# Reshaping a nanobody against an HPt domain

The target is an HPt domain-containing protein from Bacillota, and the sequence used here may cover just one domain of it.

Target sequence: MKLNEFYVAVDGNYEDAMERLQNEMFVGKFLRMLPRDGSMMLLEKAMADGRTNDAFRAVHTLKGIALNLSLTKLAAACSPLTEALRGADTIPQQARELLIPVRQEYARIRAALEELDA

The binder is a nanobody of 123 residues that starts as: EVQLVESGGGLVQPGGSLTLSCAASGFTISGDIMAWYRQAPGKKRELVAGIVDESNIYYMDSVKGRFTISRDNAKNSVYLQMNSLRAEDTAVYYCATPTLTGSGYGNGIYYLWGQGTLVTVSS

Predicted starting complex, target first:
């Protein structure tokens, strides 16, 4: 699929990404860098291990990446999880529930990336 | 240490030519976006040309047909051949490699920048 079709498929903002990243070549290259970013893996492991500060930093990083790539649904899912973990001493049950949509949106984006034209 | 170093700027008459060079050290440019930006006095920095590979090259409209970006992965370098130079091409030219980050600065595309090289096109 083409880049604009990718953004439709993941409910992202193509125009915002183009404005921020200046051209289609840069947008495509940065999207393909997302699988190499470790934030989602670190988030999953920190949540499972009860490492609250590491989980916070991972989802905060993932949120920033999503905002930079105009992946609106992923950013929206990351935001409440970021706030639930901010300054928390232990991982709240609410945070474990909020991880679910983050995982779902990330998986949807990864699947769509496999269909993105080179 | 990781850095980009530009060279090749100077004073040239309108219609003249210059070749800018950008040498990368501390990392390998293979697989990265490499780009040339420029900034004229009082203006925002603007993307002039970018390259991912031989099939993925970008030029801003005002330089198409006059400028050529190329890369030499064996020399770890990027070049900008500038022909038919005009007064409006006067600027500091920067080599850059943008990369994605969500950390440290929270929300950015992180750019590794060179120090810049001045190109002056004047009669």
């Amino acid at each position: 699929m083409k880049l604009n079709e990718f953004y439709v498929a993941v409910d992202g903002n193509y125009e915002d990404a183009m404005e921020r990243l200046q051209n289609e070549m840069f947008v495509g290259k940065f999207l393909r860098m997302l699988p190499r970013d470790g934030s989602m893996m670190l988030l999953e492991k920190a949540m499972a291990d009860g490492r609250t500060n590491d989980a916070f930093r991972a989802v905060h990083t993932l949120k920033g990446i999503a905002l930079n790539l105009s992946l609106t649904k992923l950013a929206a899912a990351c935001s409440p999880l970021t706030e639930a973990l901010r300054g928390a001493d232990t991982i709240p049950q609410q945070a474990r529930e909020l991880l679910i949509p983050v995982r779902q949106e990330y998986a949807r984006i990864r699947a769509a990336l496999e269909e993105l034209d080179a | 240490e990781v850095q980009l170093v530009e060279s090749g700027g100077g004073l040239v008459q309108p219609g003249g030519s210059l070749t800018l060079s950008c040498a990368a050290s501390g990392f390998t440019i293979s697989g990265d976006i490499m780009a040339w930006y420029r900034q004229a006095p009082g203006k925002k920095r603007e993307l002039v040309a970018g390259i991912v590979d031989e099939s993925n090259i970008y030029y801003m409209d005002s330089v198409k047909g006059r400028f050529t970006i190329s890369r030499d992965n064996a020399k770890n370098s990027v070049y900008l051949q500038m022909n038919s130079l005009r007064a409006e091409d006067t600027a500091v030219y920067y080599c850059a490699t943008p990369t994605l980050t969500g950390s440290g600065y929270g929300n950015g595309i992180y750019y590794l920048w060179g120090q810049g090289t001045l190109v002056t096109v004047s009669s």

The site is mostly helical. One stretch of the target, from Arg20 to Asp37, mixes charged side chains with the hydrophobic Leu21, Met25, Phe26 and Phe30. Another, from His60 to Leu69, includes Ile65, Leu67 and Asn68.

All complexes here are computed models, and all outcomes are predictions rather than measurements. Each step makes replacements in the baseline, the best design so far, and is compared with it. Numbering is sequential along each chain, without an antibody scheme.

## The three binding loops

Step 1 puts aspartate in place of Ile33 in CDR1 and tryptophan in place of Leu100 in CDR3. The starting nanobody cannot be placed reliably on the target, so its contacts are unknown. The pair is predicted to impair binding and is dropped. Placement stays uncertain, leaving no structural explanation.

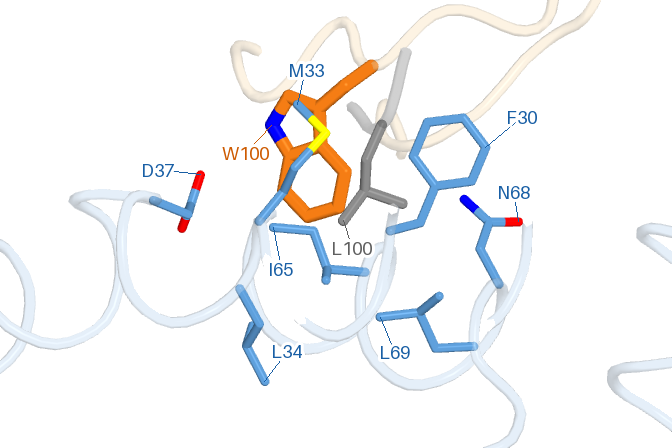
Tryptophan in place of Leu100 near target Phe30, Ile65 and Leu69, with the old side chain gray, the new one orange and target residues blue. These views use one predicted model apiece and draw its polar contacts as dashes; the text follows the consensus of the predictions, so the two can differ.

Step 2 tries serine in place of Thr101 and aspartate in place of Asn107, both in CDR3. These replacements are predicted to be roughly neutral, and the baseline stands. Both keep a small polar side chain, and the pose remains unsettled.

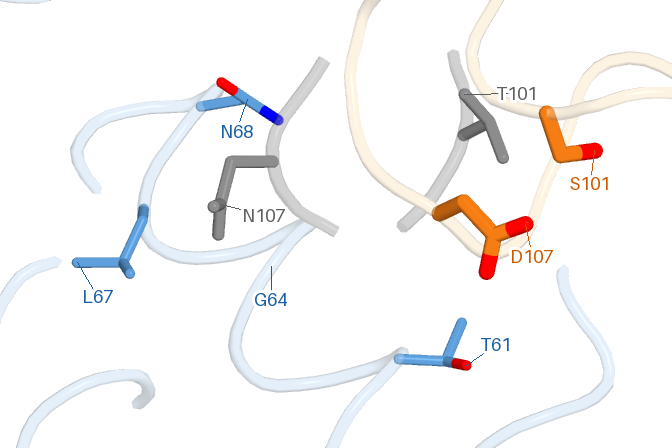
Serine in place of Thr101 and aspartate in place of Asn107, with target Thr61, Gly64, Leu67 and Asn68.

Step 3 introduces glutamine in place of Gly31 in CDR1 and threonine in place of Ser103 in CDR3. Predicted binding is about the same, so neither is kept. The added bulk brings no dependable pose.

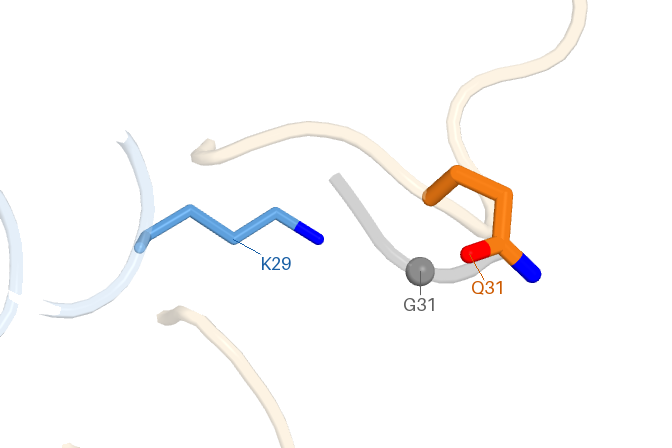
Glutamine in place of Gly31, beside target Lys29.

Step 4 combines arginine in place of Ile33 with glutamate in place of Asn107. The variant is inferior by the score and is set aside. With its position still unclear, contacts cannot say whether either new charge is responsible.

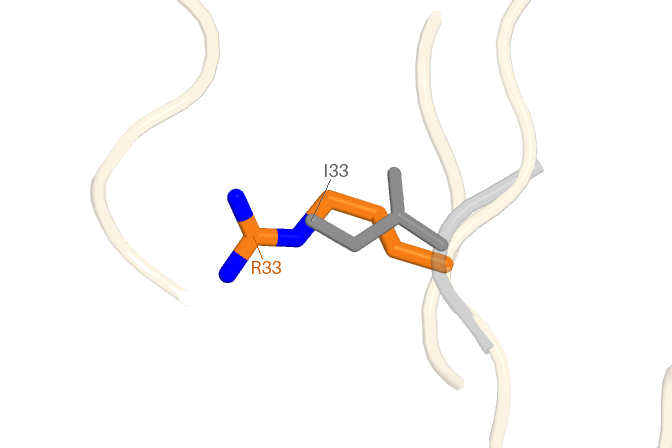
Arginine in place of Ile33, with the old binder laid onto the new pose and no target residue close enough to draw.

Step 5 puts glutamine in place of Ile33 and, in CDR2, isoleucine in place of Val52. The result is a predicted loss, and the baseline holds. There is again no reliable pose, but three polar substitutes for Ile33 have now accompanied losses. That suggests a hydrophobic preference, although each came with another replacement.

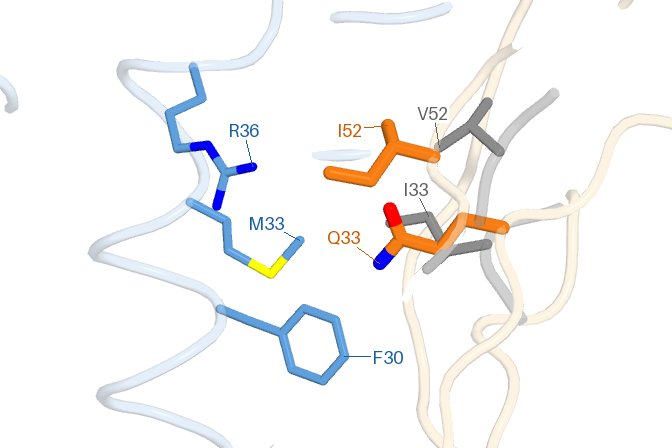
Glutamine in place of Ile33 and isoleucine in place of Val52, with the old binder laid onto the new pose near target Phe30, Met33 and Arg36.

Step 6 pairs aspartate in place of Gly50 in CDR2 with tryptophan in place of Leu100. This is predicted to weaken binding and is discarded. Trp100 has appeared in two losses, but never alone or in a trustworthy pose, so its role is unresolved.

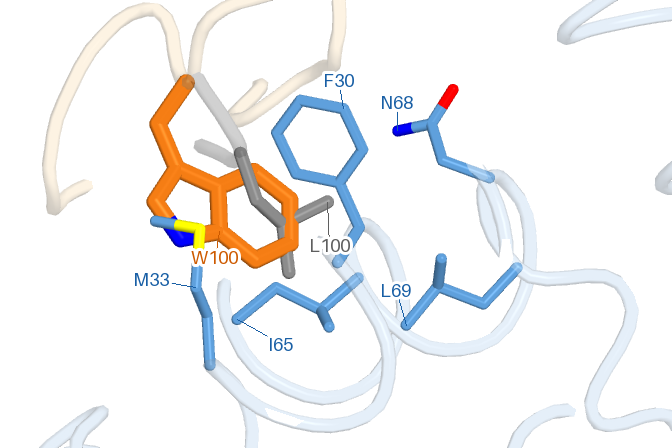
Tryptophan in place of Leu100, with target Phe30, Met33, Ile65, Asn68 and Leu69.

Step 7 tries arginine in place of Asn56 in CDR2 and alanine in place of Gly108 in CDR3. The pair is predicted to improve binding and becomes the baseline. The nanobody now adopts a well-defined pose: its Arg56 lies against target Met25, and its Ala108 backbone hydrogen-bonds to target Asn68. Arginine's long aliphatic stem may suit methionine, though either replacement could account for the gain.

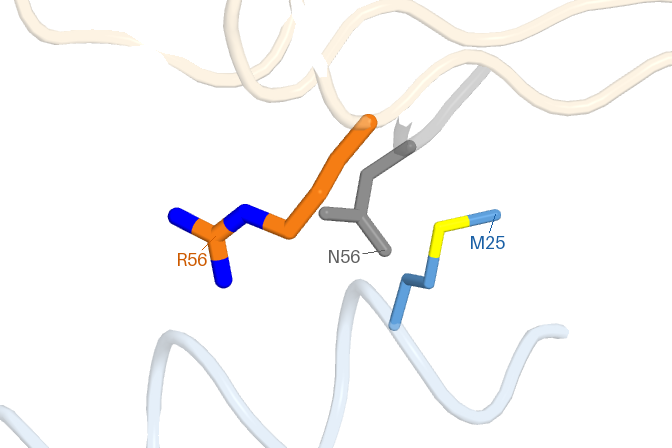
Arginine in place of Asn56, beside target Met25.

## CDR3 and the helix around target Gly64

Step 8 puts lysine in place of Gly102, which grazes target Thr61, and proline in place of Gly106, which has no lasting contact. A predicted gain follows, and both are carried forward. Lys102 finds no consistent partner at this stage, and Pro106 only brushes target Asn68, so contacts explain little. Exchanging two flexible glycines may reduce the cost of ordering the loop.

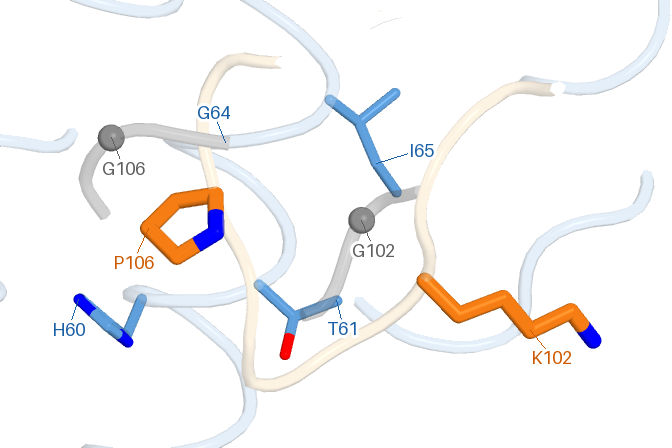
Lysine in place of Gly102 and proline in place of Gly106, with target His60, Thr61, Gly64 and Ile65.

## The surface around target Leu21, Phe26 and Phe30

Step 9 introduces phenylalanine in place of Tyr58 in CDR2 and arginine in place of Tyr111 in CDR3. Tyr58 lightly contacts target Asn23 and Met25, while Tyr111 hydrogen-bonds to the backbone of target Leu21. The pair is predicted to be strongly deleterious and is rejected. The defined pose disappears, perhaps because Tyr111 is an anchor, though the missing hydroxyl at position 58 could also matter.

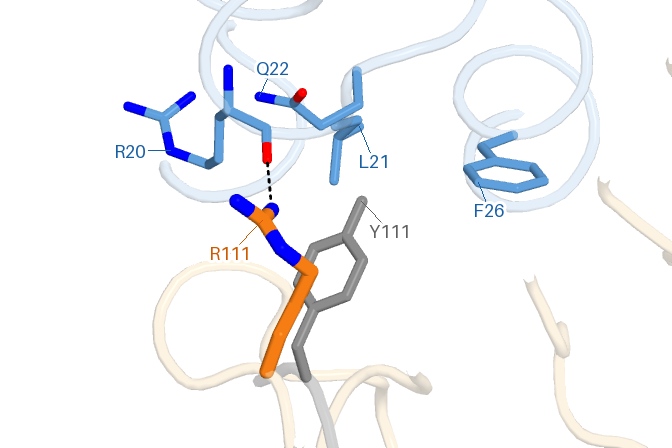
Arginine in place of Tyr111, with target Arg20, Leu21, Gln22 and Phe26.

Step 10 puts leucine in place of CDR3's Pro98, which rests on target Leu21 and Phe30, and phenylalanine in place of the hydrogen-bonding Tyr111. Together they are predicted to impair binding, and neither is kept. Leu98 meets target Phe26 and Phe30, but Phe111 merely skims target Arg20. The binder's Gly31 loses its hydrogen bond to target Lys29, and its Ile109 lets go of target Arg20 and Asn68. Removing the tyrosine hydroxyl may loosen the interface, but leucine's share cannot be separated.

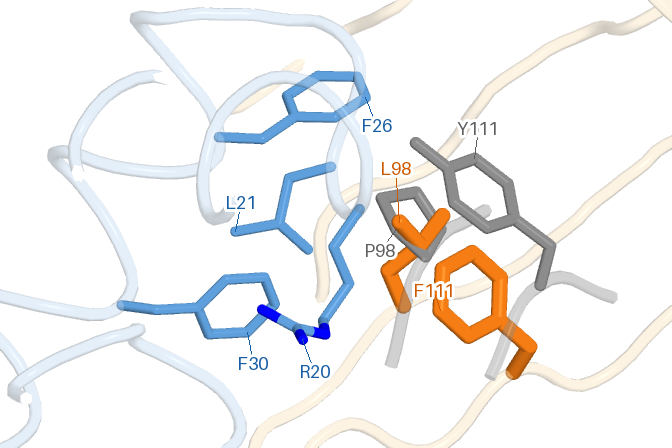
Leucine in place of Pro98 and phenylalanine in place of Tyr111, with target Arg20, Leu21, Phe26 and Phe30.

Step 11 tries asparagine in place of both Ile33 and Pro98. Ile33 sits against target Phe26, Lys29 and Phe30, sharing that last ring with Pro98. The predicted loss is large, and the baseline stays. The nanobody can no longer be placed reliably, plausibly because polar amides are poor covers for an aromatic patch.

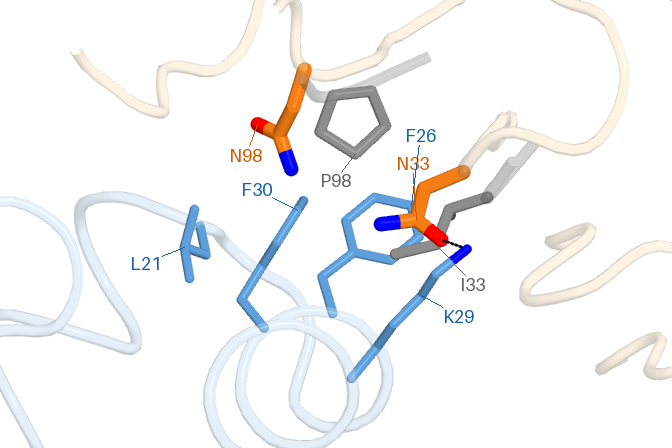
Asparagine in place of Ile33 and Pro98, with target Leu21, Phe26, Lys29 and Phe30.

Step 12 puts isoleucine in place of Pro98, on target Leu21 and Phe30, and lysine in place of CDR3's Tyr110, which has no persistent contact. The variant is superior by the score and becomes the baseline. Ile98 covers target Phe26 and Phe30, while Lys110 stays unengaged. The gain comes despite the binder's Ala35 leaving target Phe26 and its Tyr111 losing the bond to target Leu21. Isoleucine may fit the rings well, but leucine reached the same pair in a losing variant, and Lys110 could contribute indirectly.

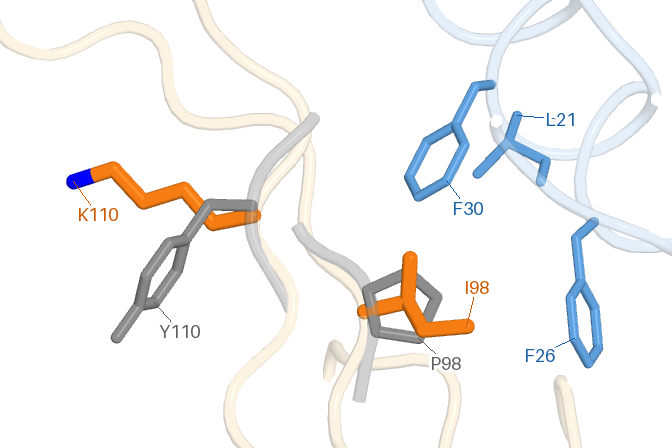
Isoleucine in place of Pro98 and lysine in place of Tyr110, with target Leu21, Phe26 and Phe30.

Step 13 combines glutamine in place of Gly31, which just reaches target Lys29, with tryptophan in place of Ile33, still against target Phe26, Lys29 and Phe30. This is predicted to weaken binding severely and is dropped. The pose becomes uncertain. Since Gln31 was tolerated in step 3, albeit in an unsettled design, tryptophan is the likelier cause: it may be too bulky here.

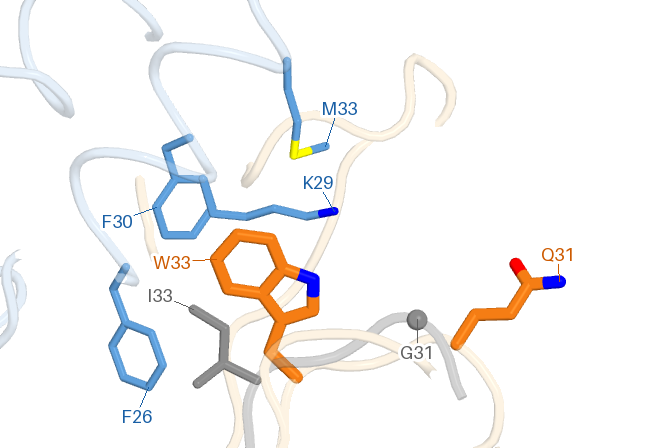
Glutamine in place of Gly31 and tryptophan in place of Ile33, with target Phe26, Lys29, Phe30 and Met33.

## CDR3 between target Asn68 and Phe30

Step 14 puts glycine back in place of Ala108, which by now has only a faint contact with target Asn68. The replacement is predicted to be beneficial and is retained. The Gly108 backbone hydrogen-bonds to target Asn68, and the binder's Leu100 gains contact with target Leu69. Glycine's freedom probably helps the present loop align that bond. A replacement accepted as half of a pair is worth retesting alone.

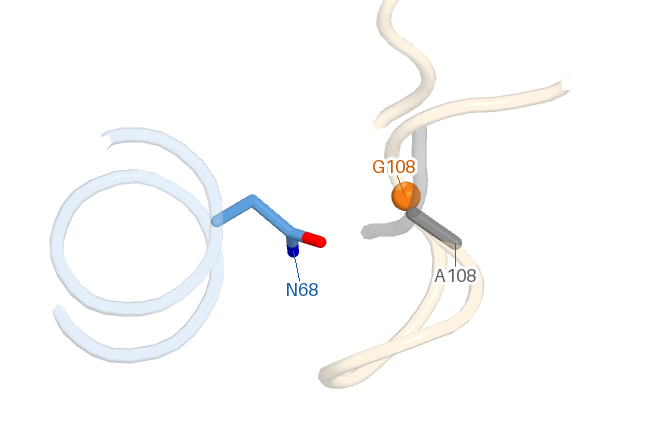
Glycine in place of Ala108, beside target Asn68.

Step 15 restores proline in place of Ile98, which covers target Phe26 and Phe30, and tyrosine in place of the unengaged Lys110. The variant is far inferior by the score, so Ile98 and Lys110 stay. Pro98 contacts only target Leu21, Tyr110 finds no partner, and the pose shifts. The binder's Tyr105 moves from target Leu67 to target Met33, Ile65 and Leu69, and its Leu100 leaves target Leu69. Its Lys102 also loses a salt bridge that the baseline makes with target Asp37. Packing at position 98 may therefore hold the whole loop in register, although position 110 again changes with it.

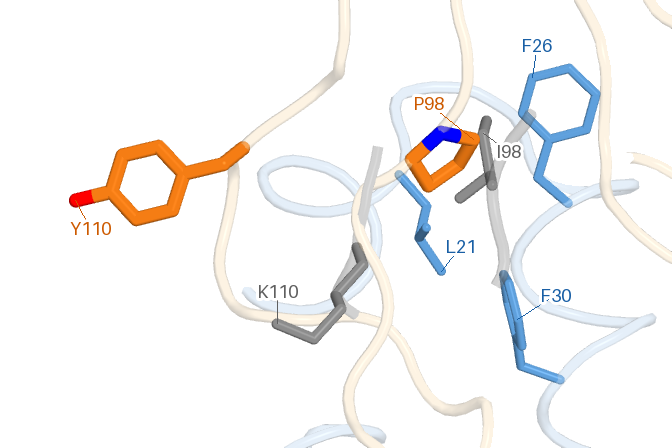
Proline in place of Ile98 and tyrosine in place of Lys110, with target Leu21, Phe26 and Phe30.

## Around target Lys29, Arg20 and Leu67

Step 16 tries glutamate in place of Gly31, whose backbone now hydrogen-bonds to target Lys29. It is predicted to be about neutral and is not adopted. Glu31 keeps the same bond without adding a salt bridge, which may explain why its charge makes little difference.

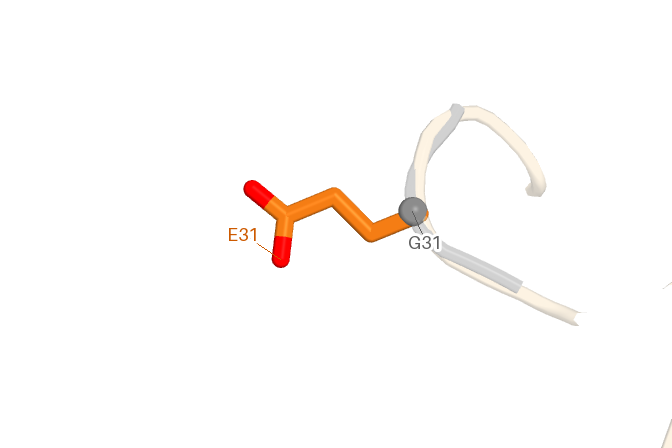
Glutamate in place of Gly31, with no target residue close enough to draw.

Step 17 puts alanine in place of Tyr111, which in this baseline hydrogen-bonds to the backbone of target Arg20. A large predicted loss results, and tyrosine stays. Ala111 makes no stable contact. This single replacement isolates the position and, alongside the arginine and phenylalanine variants, suggests that it needs a hydroxyl held out on a rigid ring.

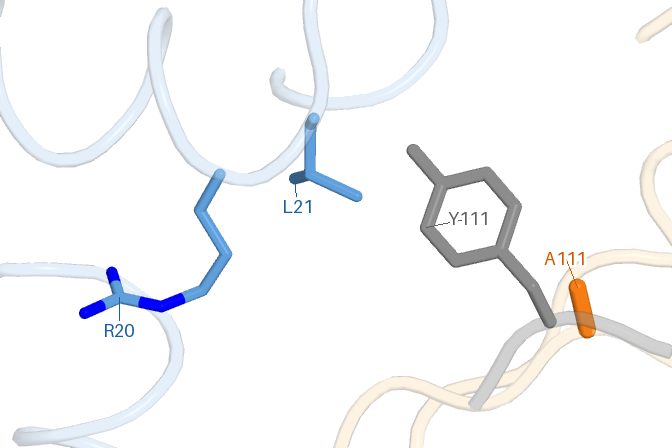
Alanine in place of Tyr111, with target Arg20 and Leu21.

Step 18 pairs glutamate in place of Gly31, bonded through its backbone to target Lys29, with serine in place of CDR3's Tyr105, which leans on target Leu67. The pair is predicted to strengthen binding and is kept. Glu31 preserves its bond, and the Ser105 backbone hydrogen-bonds to target Asn68. The binder's Pro106 settles on target Leu67, while its Leu100 leaves target Leu69. Because Glu31 alone was neutral, serine probably drives the gain, perhaps by letting the loop lie closer to the helix.

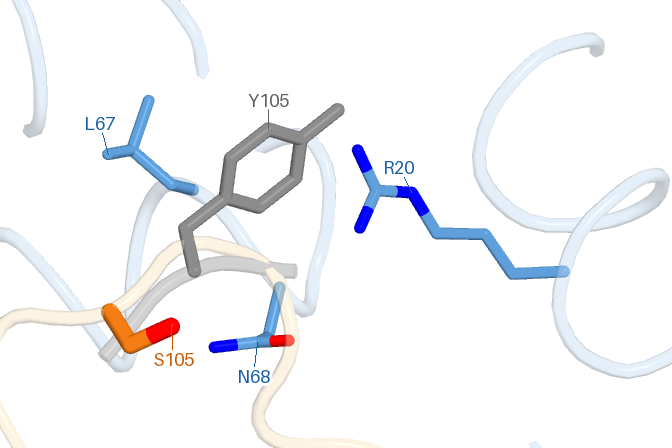
Serine in place of Tyr105, with target Arg20, Leu67 and Asn68.

## The whole interface

The best design overall comes from step 18: EVQLVESGGGLVQPGGSLTLSCAASGFTISEDIMAWYRQAPGKKRELVAGIVDESRIYYMDSVKGRFTISRDNAKNSVYLQMNSLRAEDTAVYYCATITLTKSGSPNGIKYLWGQGTLVTVSS

It carries Glu31, Arg56, Ile98, Lys102, Ser105, Pro106 and Lys110. It is far superior to the start by the score, and its interface is modeled with confidence.

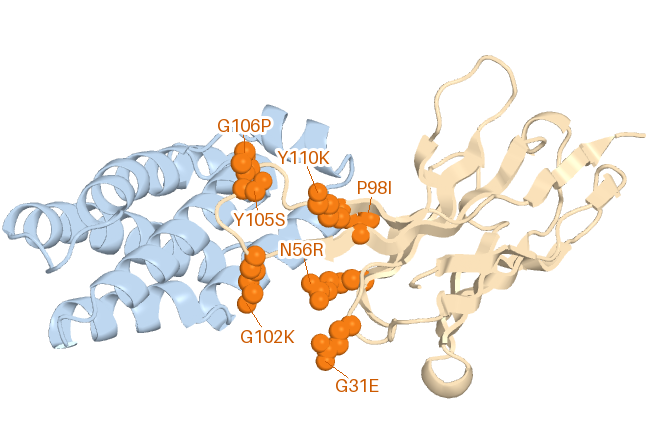
The final complex, with the target pale blue, the binder pale orange and side chains that differ from the start as orange spheres.

The predictions favor medium-sized hydrophobic side chains over target Phe26 and Phe30. The binder's Ile33 and Ile98 supply them, flanked by Leu100 and framework Leu47. Its Val52, Arg56 and Tyr58 gather around target Met25, although Arg56 sits near the like charge of target Arg32. Elsewhere, the binder's positive Lys102 complements target Asp37.

At target Asn68, the models favor backbone hydrogen bonds from the binder's small Ser105 and Gly108 and from Ile109, which also rests on target Arg20 and Leu21. The binder's Pro106 covers target Leu67 and hydrogen-bonds through its backbone to target Arg20, whose own backbone holds the binder's Tyr111.

The predictions argue most directly for keeping tyrosine at binder position 111 and glycine at 108. On the less certain evidence of paired replacements, they also argue against polar, charged or very large side chains at 33, asparagine or proline at 98, and tryptophan at 100.